Interviewer: How does a binder grip a surface of beta strands where greasy side chains lie among acidic ones?

Designer: It must cover the greasy parts while giving buried polar groups a partner. Here the target is a DUF3224 domain-containing protein from Actinomycetes, and the binder is a nanobody. All structures and binding outcomes are computed, not measured.

Interviewer: The target sequence is: MTDDAPFIAPFEIIGWEQSSYGDEGERSELARVTVTKVFTGDIEGESAAELLMASNPVGAGYVASELFTGVIGGRAGSLVIQHGGLAEGDDGHSFGSIVPGSGTGALAGARGEAIYANNEEGHTLTLTLRFVDEG

The starting nanobody is: QVQLQESGGGLVQAGGSLRLSCAASGSNLKIVLMGWYRQAPGKQRELVAAITKRRRTKYANSVKGRFTISRDNAANTVYLQMNSLKPEDTAVYYCNVIIYKSRTIDIPYWGQGTQVTVSS

Modelled complex:
């Protein structure tokens, strides 16, 4: 077992392409969204995420499947992160993990947890990365 | 709540210009992305242009070189300068803002739309 230090990197949302999939009059607005992102720092690259979102006057939630391509801690490759979040007022919860076996190139064997978060300075990804031998 | 006030649409001859603006108002606005979308009759809504808080831009291929998006971060206002307009640009144009809602959720807000009609 090795100690895993998190990578923390800012990103910007550079694209938001949305369509509705819910019926008019539903309690929650339902949307399918493609989000594109640019990462700078120790995670450097671009990603595209497919989201399913729900929102209503009380709260909101999403699930996402995201393909990242770039360099993480000097390791070039790609990987898939599946993540989501829920919010009610100012309270919120999020979760995310690297899809096992999705790493390519120098990211082959990557595993870990991913937390997407917002703060006053913008969006960040915190990625706890470890590697396994896939054979 | 978030309110979006769009202006600048109308009827124009081909080759002409229009400037759209959209001001966002409300309490505690944390706007991460502003943009313009359009929807022509019988078509799906499509991205026209988007601009980040740090002024990175994205344009649809059909408008590159003719349209320019800009934003005034202090006024929470986004602009779309539309030059060399073509009849194919005829559509309802929607302002879009993406707002940080919580630590984990961004929420889109949409304007009511403004009609742009380009006559040949």
């Amino acid at each position: 077992m090795t100690d895993d230090a998190p990578f923390i990197a800012p990103f910007e949302i550079i694209g938001w392409e949305q369509s509705s999939y819910g019926d008019e009059g539903e309690r929650s607005e339902l949307a399918r969204v493609t989000v594109t992102k640019v990462f700078t720092g120790d995670i450097e690259g671009e990603s595209a995420a497919e989201l399913l979102m729900a929102s209503n006057p009380v709260g909101a939630g999403y699930v996402a499947s995201e393909l990242f391509t770039g360099v993480i801690g000097g390791r070039a490759g790609s990987l898939v992160i599946q993540h989501g979040g829920l919010a009610e007022g100012d309270d919120g919860h999020s979760f995310g993990s690297i899809v096992p076996g999705s790493g390519t190139g120098a990211l082959a064997g990557a595993r870990g947890e991913a937390i997407y978060a917002n703060n006053e300075e913008g969006h960040t990804l915190t990625l706890t990365l470890r590697f396994v031998d896939e054979g | 709540q978030v309110q979006l006030q769009e202006s600048g649409g109308g009827l124009v001859q081909a080759g002409g210009s229009l400037r759209l603006s959209c001001a966002a108002s409300g309490s505690n606005l944390k706007i991460v992305l502003m943009g313009w979308y359009r929807q022509a009759p019988g078509k799906q809504r499509e991205l026209v242009a988007a601009i980040t808080k740090r002024r990175r831009t994205k344009y649809a291929n059909s408008v590159k070189g003719r349209f320019t998006i800009s934003r005034d971060n202090a006024a929470n206002t986004v602009y779309l300068q539309m030059n060399s307009l073509k009849p194919e640009d005829t559509a309802v144009y929607y302002c879009n803002v993406i707002i940080y809602k919580s630590r984990t959720i961004d929420i889109p807000y949409w304007g009511q739309g403004t009609q742009v009609t380009v006559s040949s």

Numbering runs sequentially along each chain, with no antibody scheme, and every swap is in the binder. Is binding predicted to be better with tyrosine in place of Arg54?

Designer: No, about the same. In CDR2, either side chain rests against target Glu12. Tyrosine adds a hydrogen bond to the backbone of target Glu121, without evident benefit, so the starting design remains the running best.

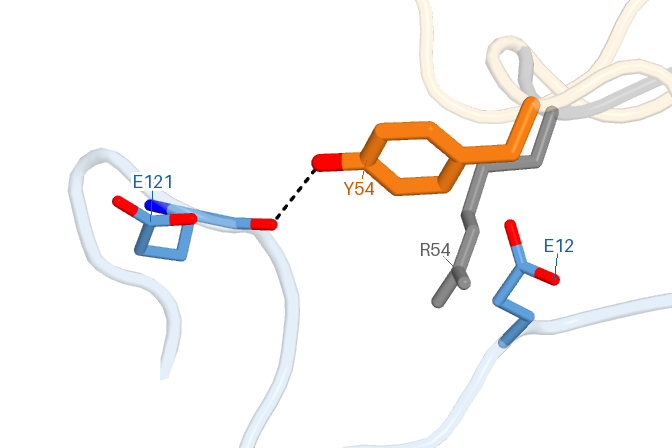
Tyrosine (new, orange) in place of Arg54 (old, gray), with target Glu12 and Glu121 (blue). These views use one predicted model apiece and draw its polar contacts as dashes; a bond that most other predictions lack is treated as absent in the text.

Interviewer: Do histidine in place of Arg103 and threonine in place of Pro108 give better predicted affinity than the running best has?

Designer: No, about equal. In CDR3, histidine keeps the backbone pairing with target Asn118 and adds another hydrogen bond to it, plus contact with target Asp91 and Gly92. However, binder Ser102 loses its bond to that asparagine, and threonine only grazes target Trp16, where proline packed. Neither swap stays.

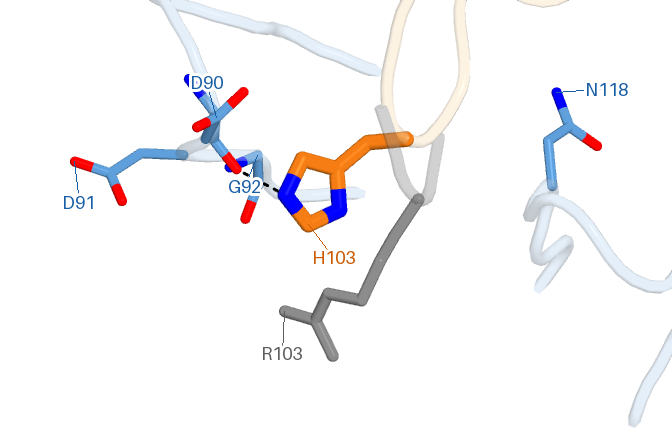
Histidine in place of Arg103, with target Asp91, Gly92 and Asn118.

Interviewer: How would you describe the impact of threonine in place of Ile98?

Designer: Strongly negative, the prediction says. This CDR3 isoleucine lies against target Trp16, and the variant has no dependable pose. A smaller, polar side chain probably covers that ring poorly.

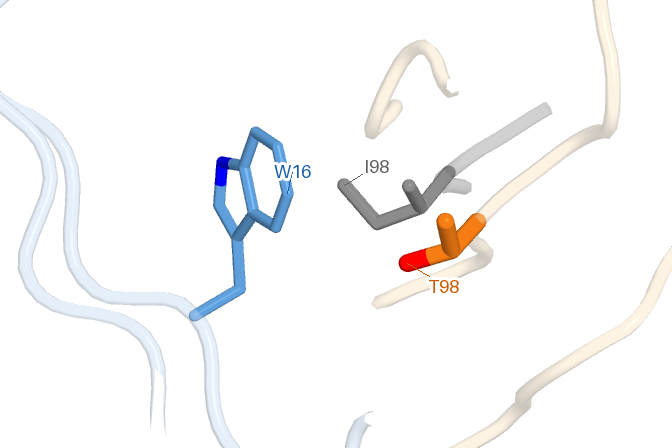
Threonine in place of Ile98, with target Trp16.

Interviewer: Are alanine in place of Lys58 and proline in place of Ile105 tolerated?

Designer: No, predicted affinity falls sharply. Lys58 in CDR2 had a salt bridge to target Glu17, and Ile105 in CDR3 sat against target Ala60, Gly61, Tyr62 and Ala87. The variant cannot be placed reliably. The missing charge or a proline-distorted loop could be responsible.

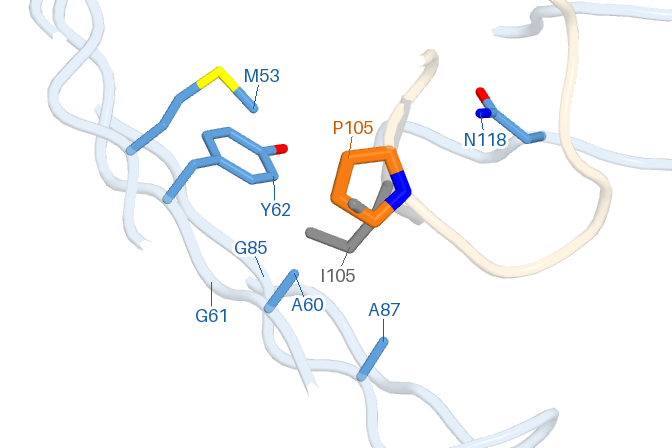
Proline in place of Ile105, with target Ala60, Gly61, Tyr62 and Ala87.

Interviewer: Is the nanobody expected to bind better with leucine in place of Arg56?

Designer: No, much the same. CDR2 loses a salt bridge to target Glu12, and leucine merely brushes that residue and target Ile14 and Val38. The bridge seems to contribute little, perhaps because water competes for the charges.

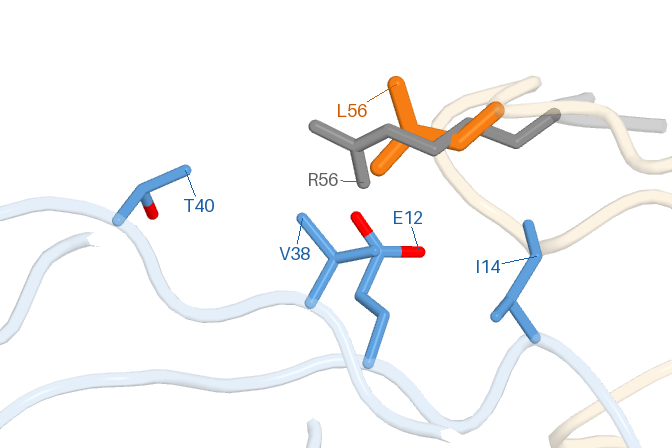
Leucine in place of Arg56, with target Glu12, Ile14 and Val38.

Interviewer: Does lysine in place of Ile107 improve on the running best's computed affinity?

Designer: No, it is about equal. This CDR3 isoleucine hardly reaches target Ala60, and lysine finds no lasting partner, so there appears to be little to lose.

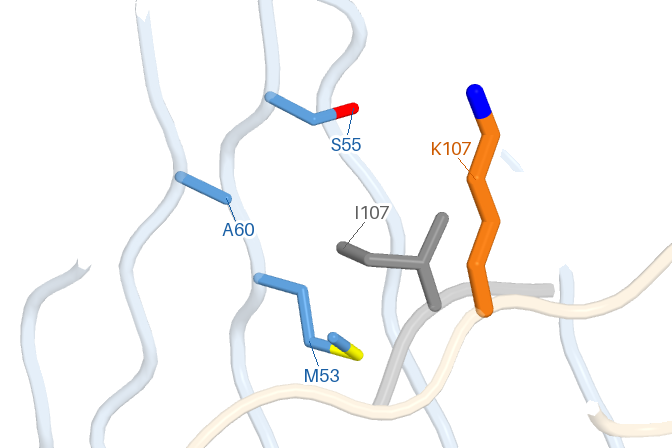
Lysine in place of Ile107, with target Met53, Ser55 and Ala60.

Interviewer: What is the impact of tyrosine in place of Pro108?

Designer: Negative for predicted binding. Proline rests on target Trp16, while the variant's placement is uncertain. Since the variant with threonine here held level, tyrosine's bulk is a likelier cause than the loss of proline.

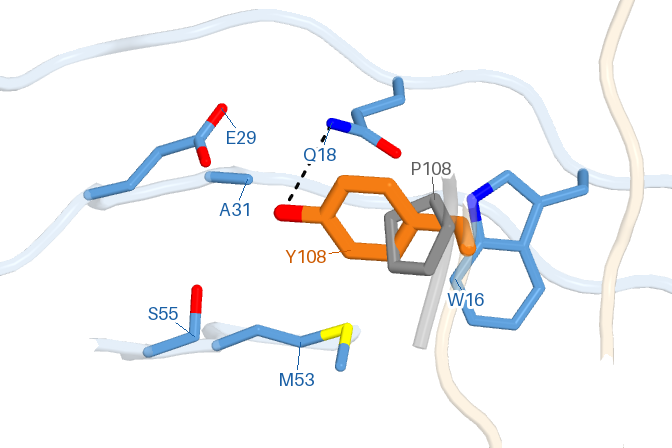
Tyrosine in place of Pro108, with target Trp16 and Gln18.

Interviewer: Is arginine in place of Tyr100 tolerated?

Designer: Yes, and predicted affinity even improves greatly. The CDR3 tyrosine simply leaned on target Asn118. Arginine keeps that contact, hydrogen-bonds to the same residue's backbone and forms a salt bridge with target Glu120, suggesting that a long, positive side chain suits this acidic loop. Binder Ser102 loses its bond to target Asn118, while framework Tyr37 and Leu47 gain contact with target Glu17. This becomes the running best.

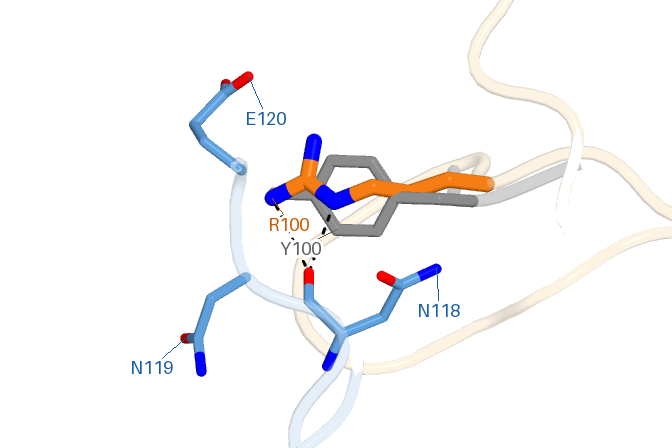
Arginine in place of Tyr100, with target Asn118, Asn119 and Glu120.

Interviewer: Is modelled binding better with phenylalanine in place of Ile98 and serine in place of Lys101?

Designer: No, far worse. The binder shifts, and phenylalanine meets target Ile13 and His123 instead of Trp16. Serine, also in CDR3, bonds to the backbone of target Gly89, which lysine only skimmed. Binder Val32 and Leu33 lose their packing against target Ile13, and new contacts elsewhere apparently fail to compensate. Phenylalanine may be too large, but its effect is not isolated.

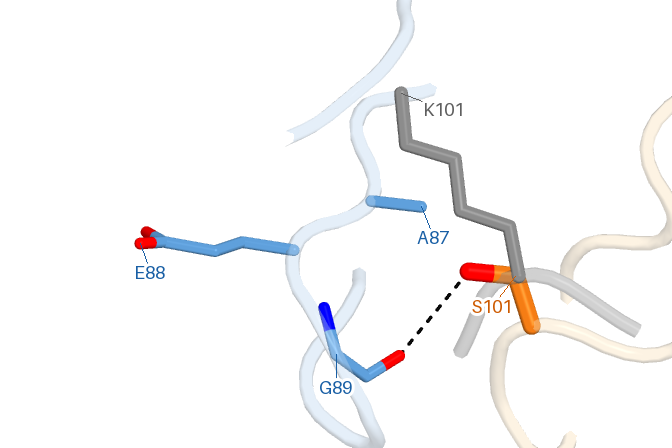
Serine in place of Lys101, with target Ala87, Glu88 and Gly89, the old binder laid onto the new pose.

Interviewer: Do proline in place of Val32 and valine in place of Ala50 give better predicted affinity than the running best has?

Designer: Yes, better, and both carry forward. Proline in CDR1 keeps contact with target His123 but drops Ile13, while position 50 in CDR2 still only grazes target Ile14. Binder Arg54 gains a backbone hydrogen bond to target Glu12, though binder Leu47 and Lys58 lose contacts. These changes neither clearly explain the gain nor show which swap earns it.

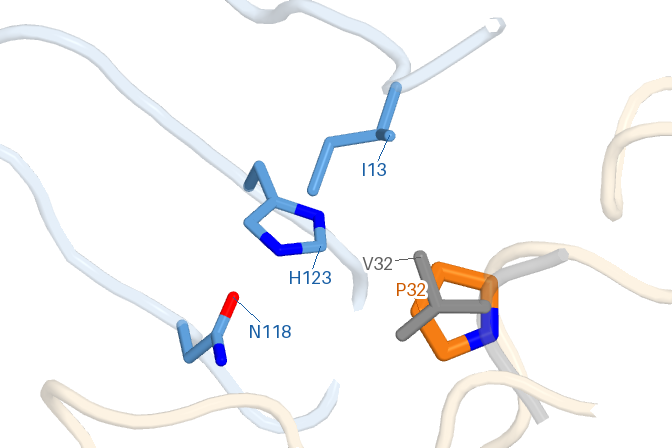
Proline in place of Val32, with target Ile13, Asn118 and His123.

Interviewer: How would you describe the impact of arginine in place of Val50 with tyrosine in place of Arg56?

Designer: Strongly negative, by prediction. The new arginine lies along target Ile14 and Gly15, bonds to the former's backbone and pairs with target Glu17. Tyrosine keeps contact with target Ile14 but loses Val38 and the Glu12 salt bridge. That bridge looked dispensable earlier, so the contacts leave this drop unexplained.

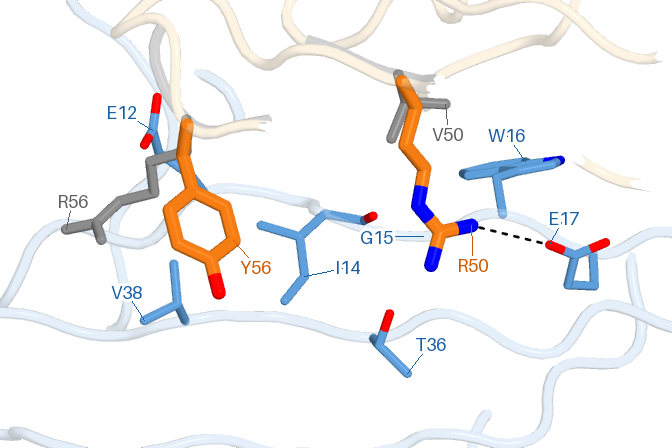
Arginine in place of Val50 and tyrosine in place of Arg56, with target Glu12, Ile14, Glu17 and Val38.

Interviewer: Is arginine in place of Asp106 tolerated?

Designer: No, much predicted affinity is lost. This CDR3 aspartate sits against target Trp16 and hydrogen-bonds to target Asn118 and His123. With arginine, no trustworthy pose emerges. A longer side chain of opposite charge probably cannot fit that polar network.

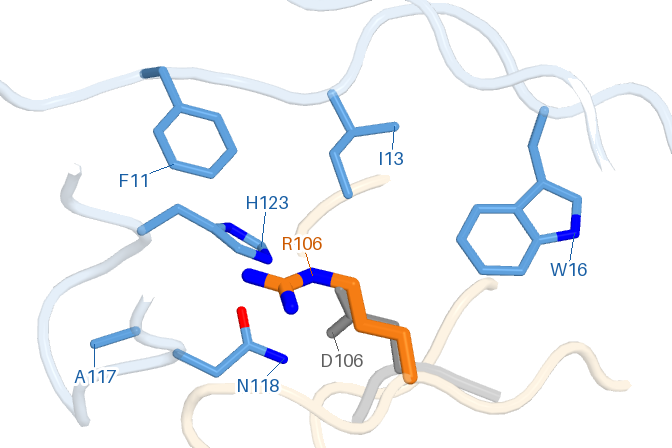
Arginine in place of Asp106, laid onto the earlier design's pose, with target Trp16, Asn118 and His123.

Interviewer: Is binding predicted to be better with valine in place of Thr104?

Designer: Yes, far better. The CDR3 threonine touched target Tyr62 and Gly85. Valine keeps those and adds target Ala60, Leu86 and Ala87. It has nearly the same shape, with a methyl replacing the hydroxyl, so this patch probably prefers a nonpolar occupant. This is the new running best.

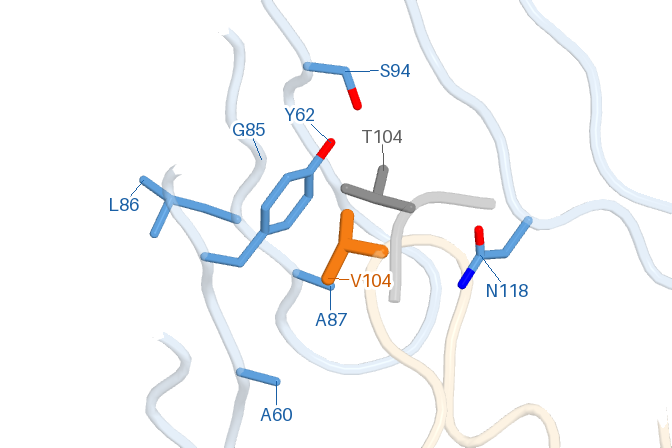
Valine in place of Thr104, with target Ala60, Tyr62, Gly85, Leu86 and Ala87.

Interviewer: Do glutamine in place of Arg100 and leucine in place of Val104 raise computed affinity?

Designer: No, it is poorer. Glutamine loses contact with target Glu120 and bonds to the backbone of target Asn119 instead of Asn118. Leucine leaves most of valine's patch for target Gly92, His93 and Ser94, and binder Ile105 loses target Tyr62. Lost charge, extra bulk or both may be to blame.

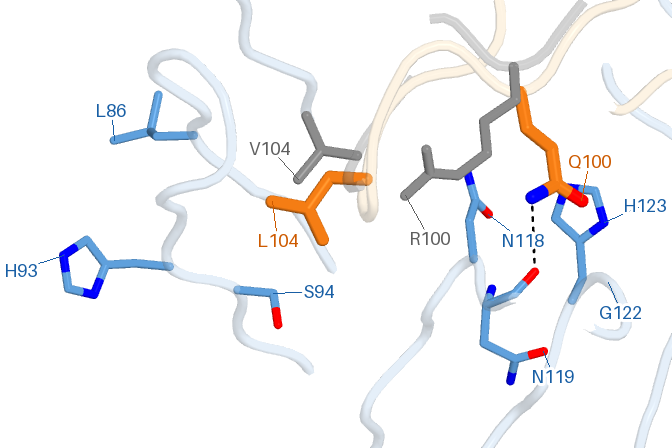
Glutamine in place of Arg100 and leucine in place of Val104, with target His93, Ser94, Asn118 and Asn119.

Interviewer: What is the impact of proline in place of Arg54?

Designer: Negative for expected binding. Proline still touches target Glu12, but the backbone hydrogen bond to it disappears, and binder Lys30 loses contact with target Glu120. Tyrosine was tolerated here in the starting design, so proline's missing amide hydrogen or its rigidity is a likelier cause than lost charge.

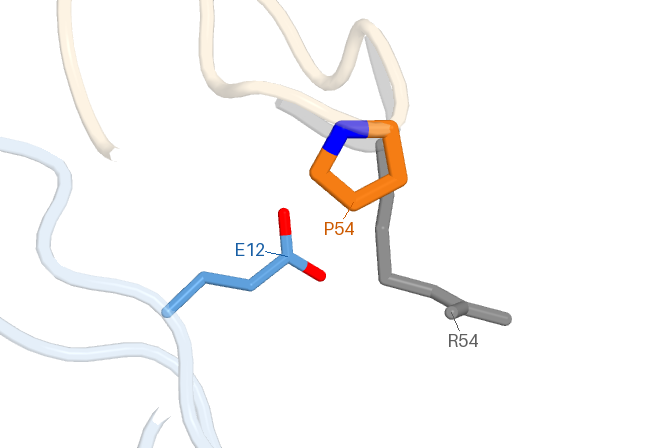
Proline in place of Arg54, with target Glu12.

Interviewer: Which design is best overall?

Designer: The one carrying Pro32, Val50, Arg100 and Val104. It is predicted to bind far better than the start, with a confidently modelled interface. Its sequence is: QVQLQESGGGLVQAGGSLRLSCAASGSNLKIPLMGWYRQAPGKQRELVAVITKRRRTKYANSVKGRFTISRDNAANTVYLQMNSLKPEDTAVYYCNVIIRKSRVIDIPYWGQGTQVTVSS

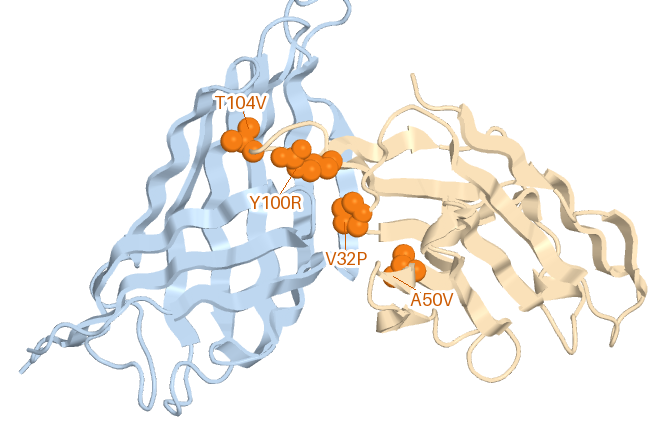
The final complex, with the target pale blue, the binder pale orange and side chains that differ from the start as orange spheres.

Interviewer: What does this target want from a binder?

Designer: The predictions favor a CDR3 that combines closely fitting nonpolar side chains with specific polar partners. Binder Ile98 covers target Trp16, while binder Val104 and Ile105 share the patch around target Ala60 and Tyr62. The binder's short, acidic Asp106 bonds to target Asn118 and His123, and its long, positive Arg100 reaches toward target Glu120. Outside CDR3, binder Leu33 lies along the strand around target Ile14, and binder Pro32 and Val50 are favored as a pair.

Binder positions 54, 56 and 107 allow some variation. The predictions argue against threonine at 98, arginine at 106, tyrosine at 108 and proline at 54, and against assuming that an extra hydrogen bond or salt bridge alone makes a better design.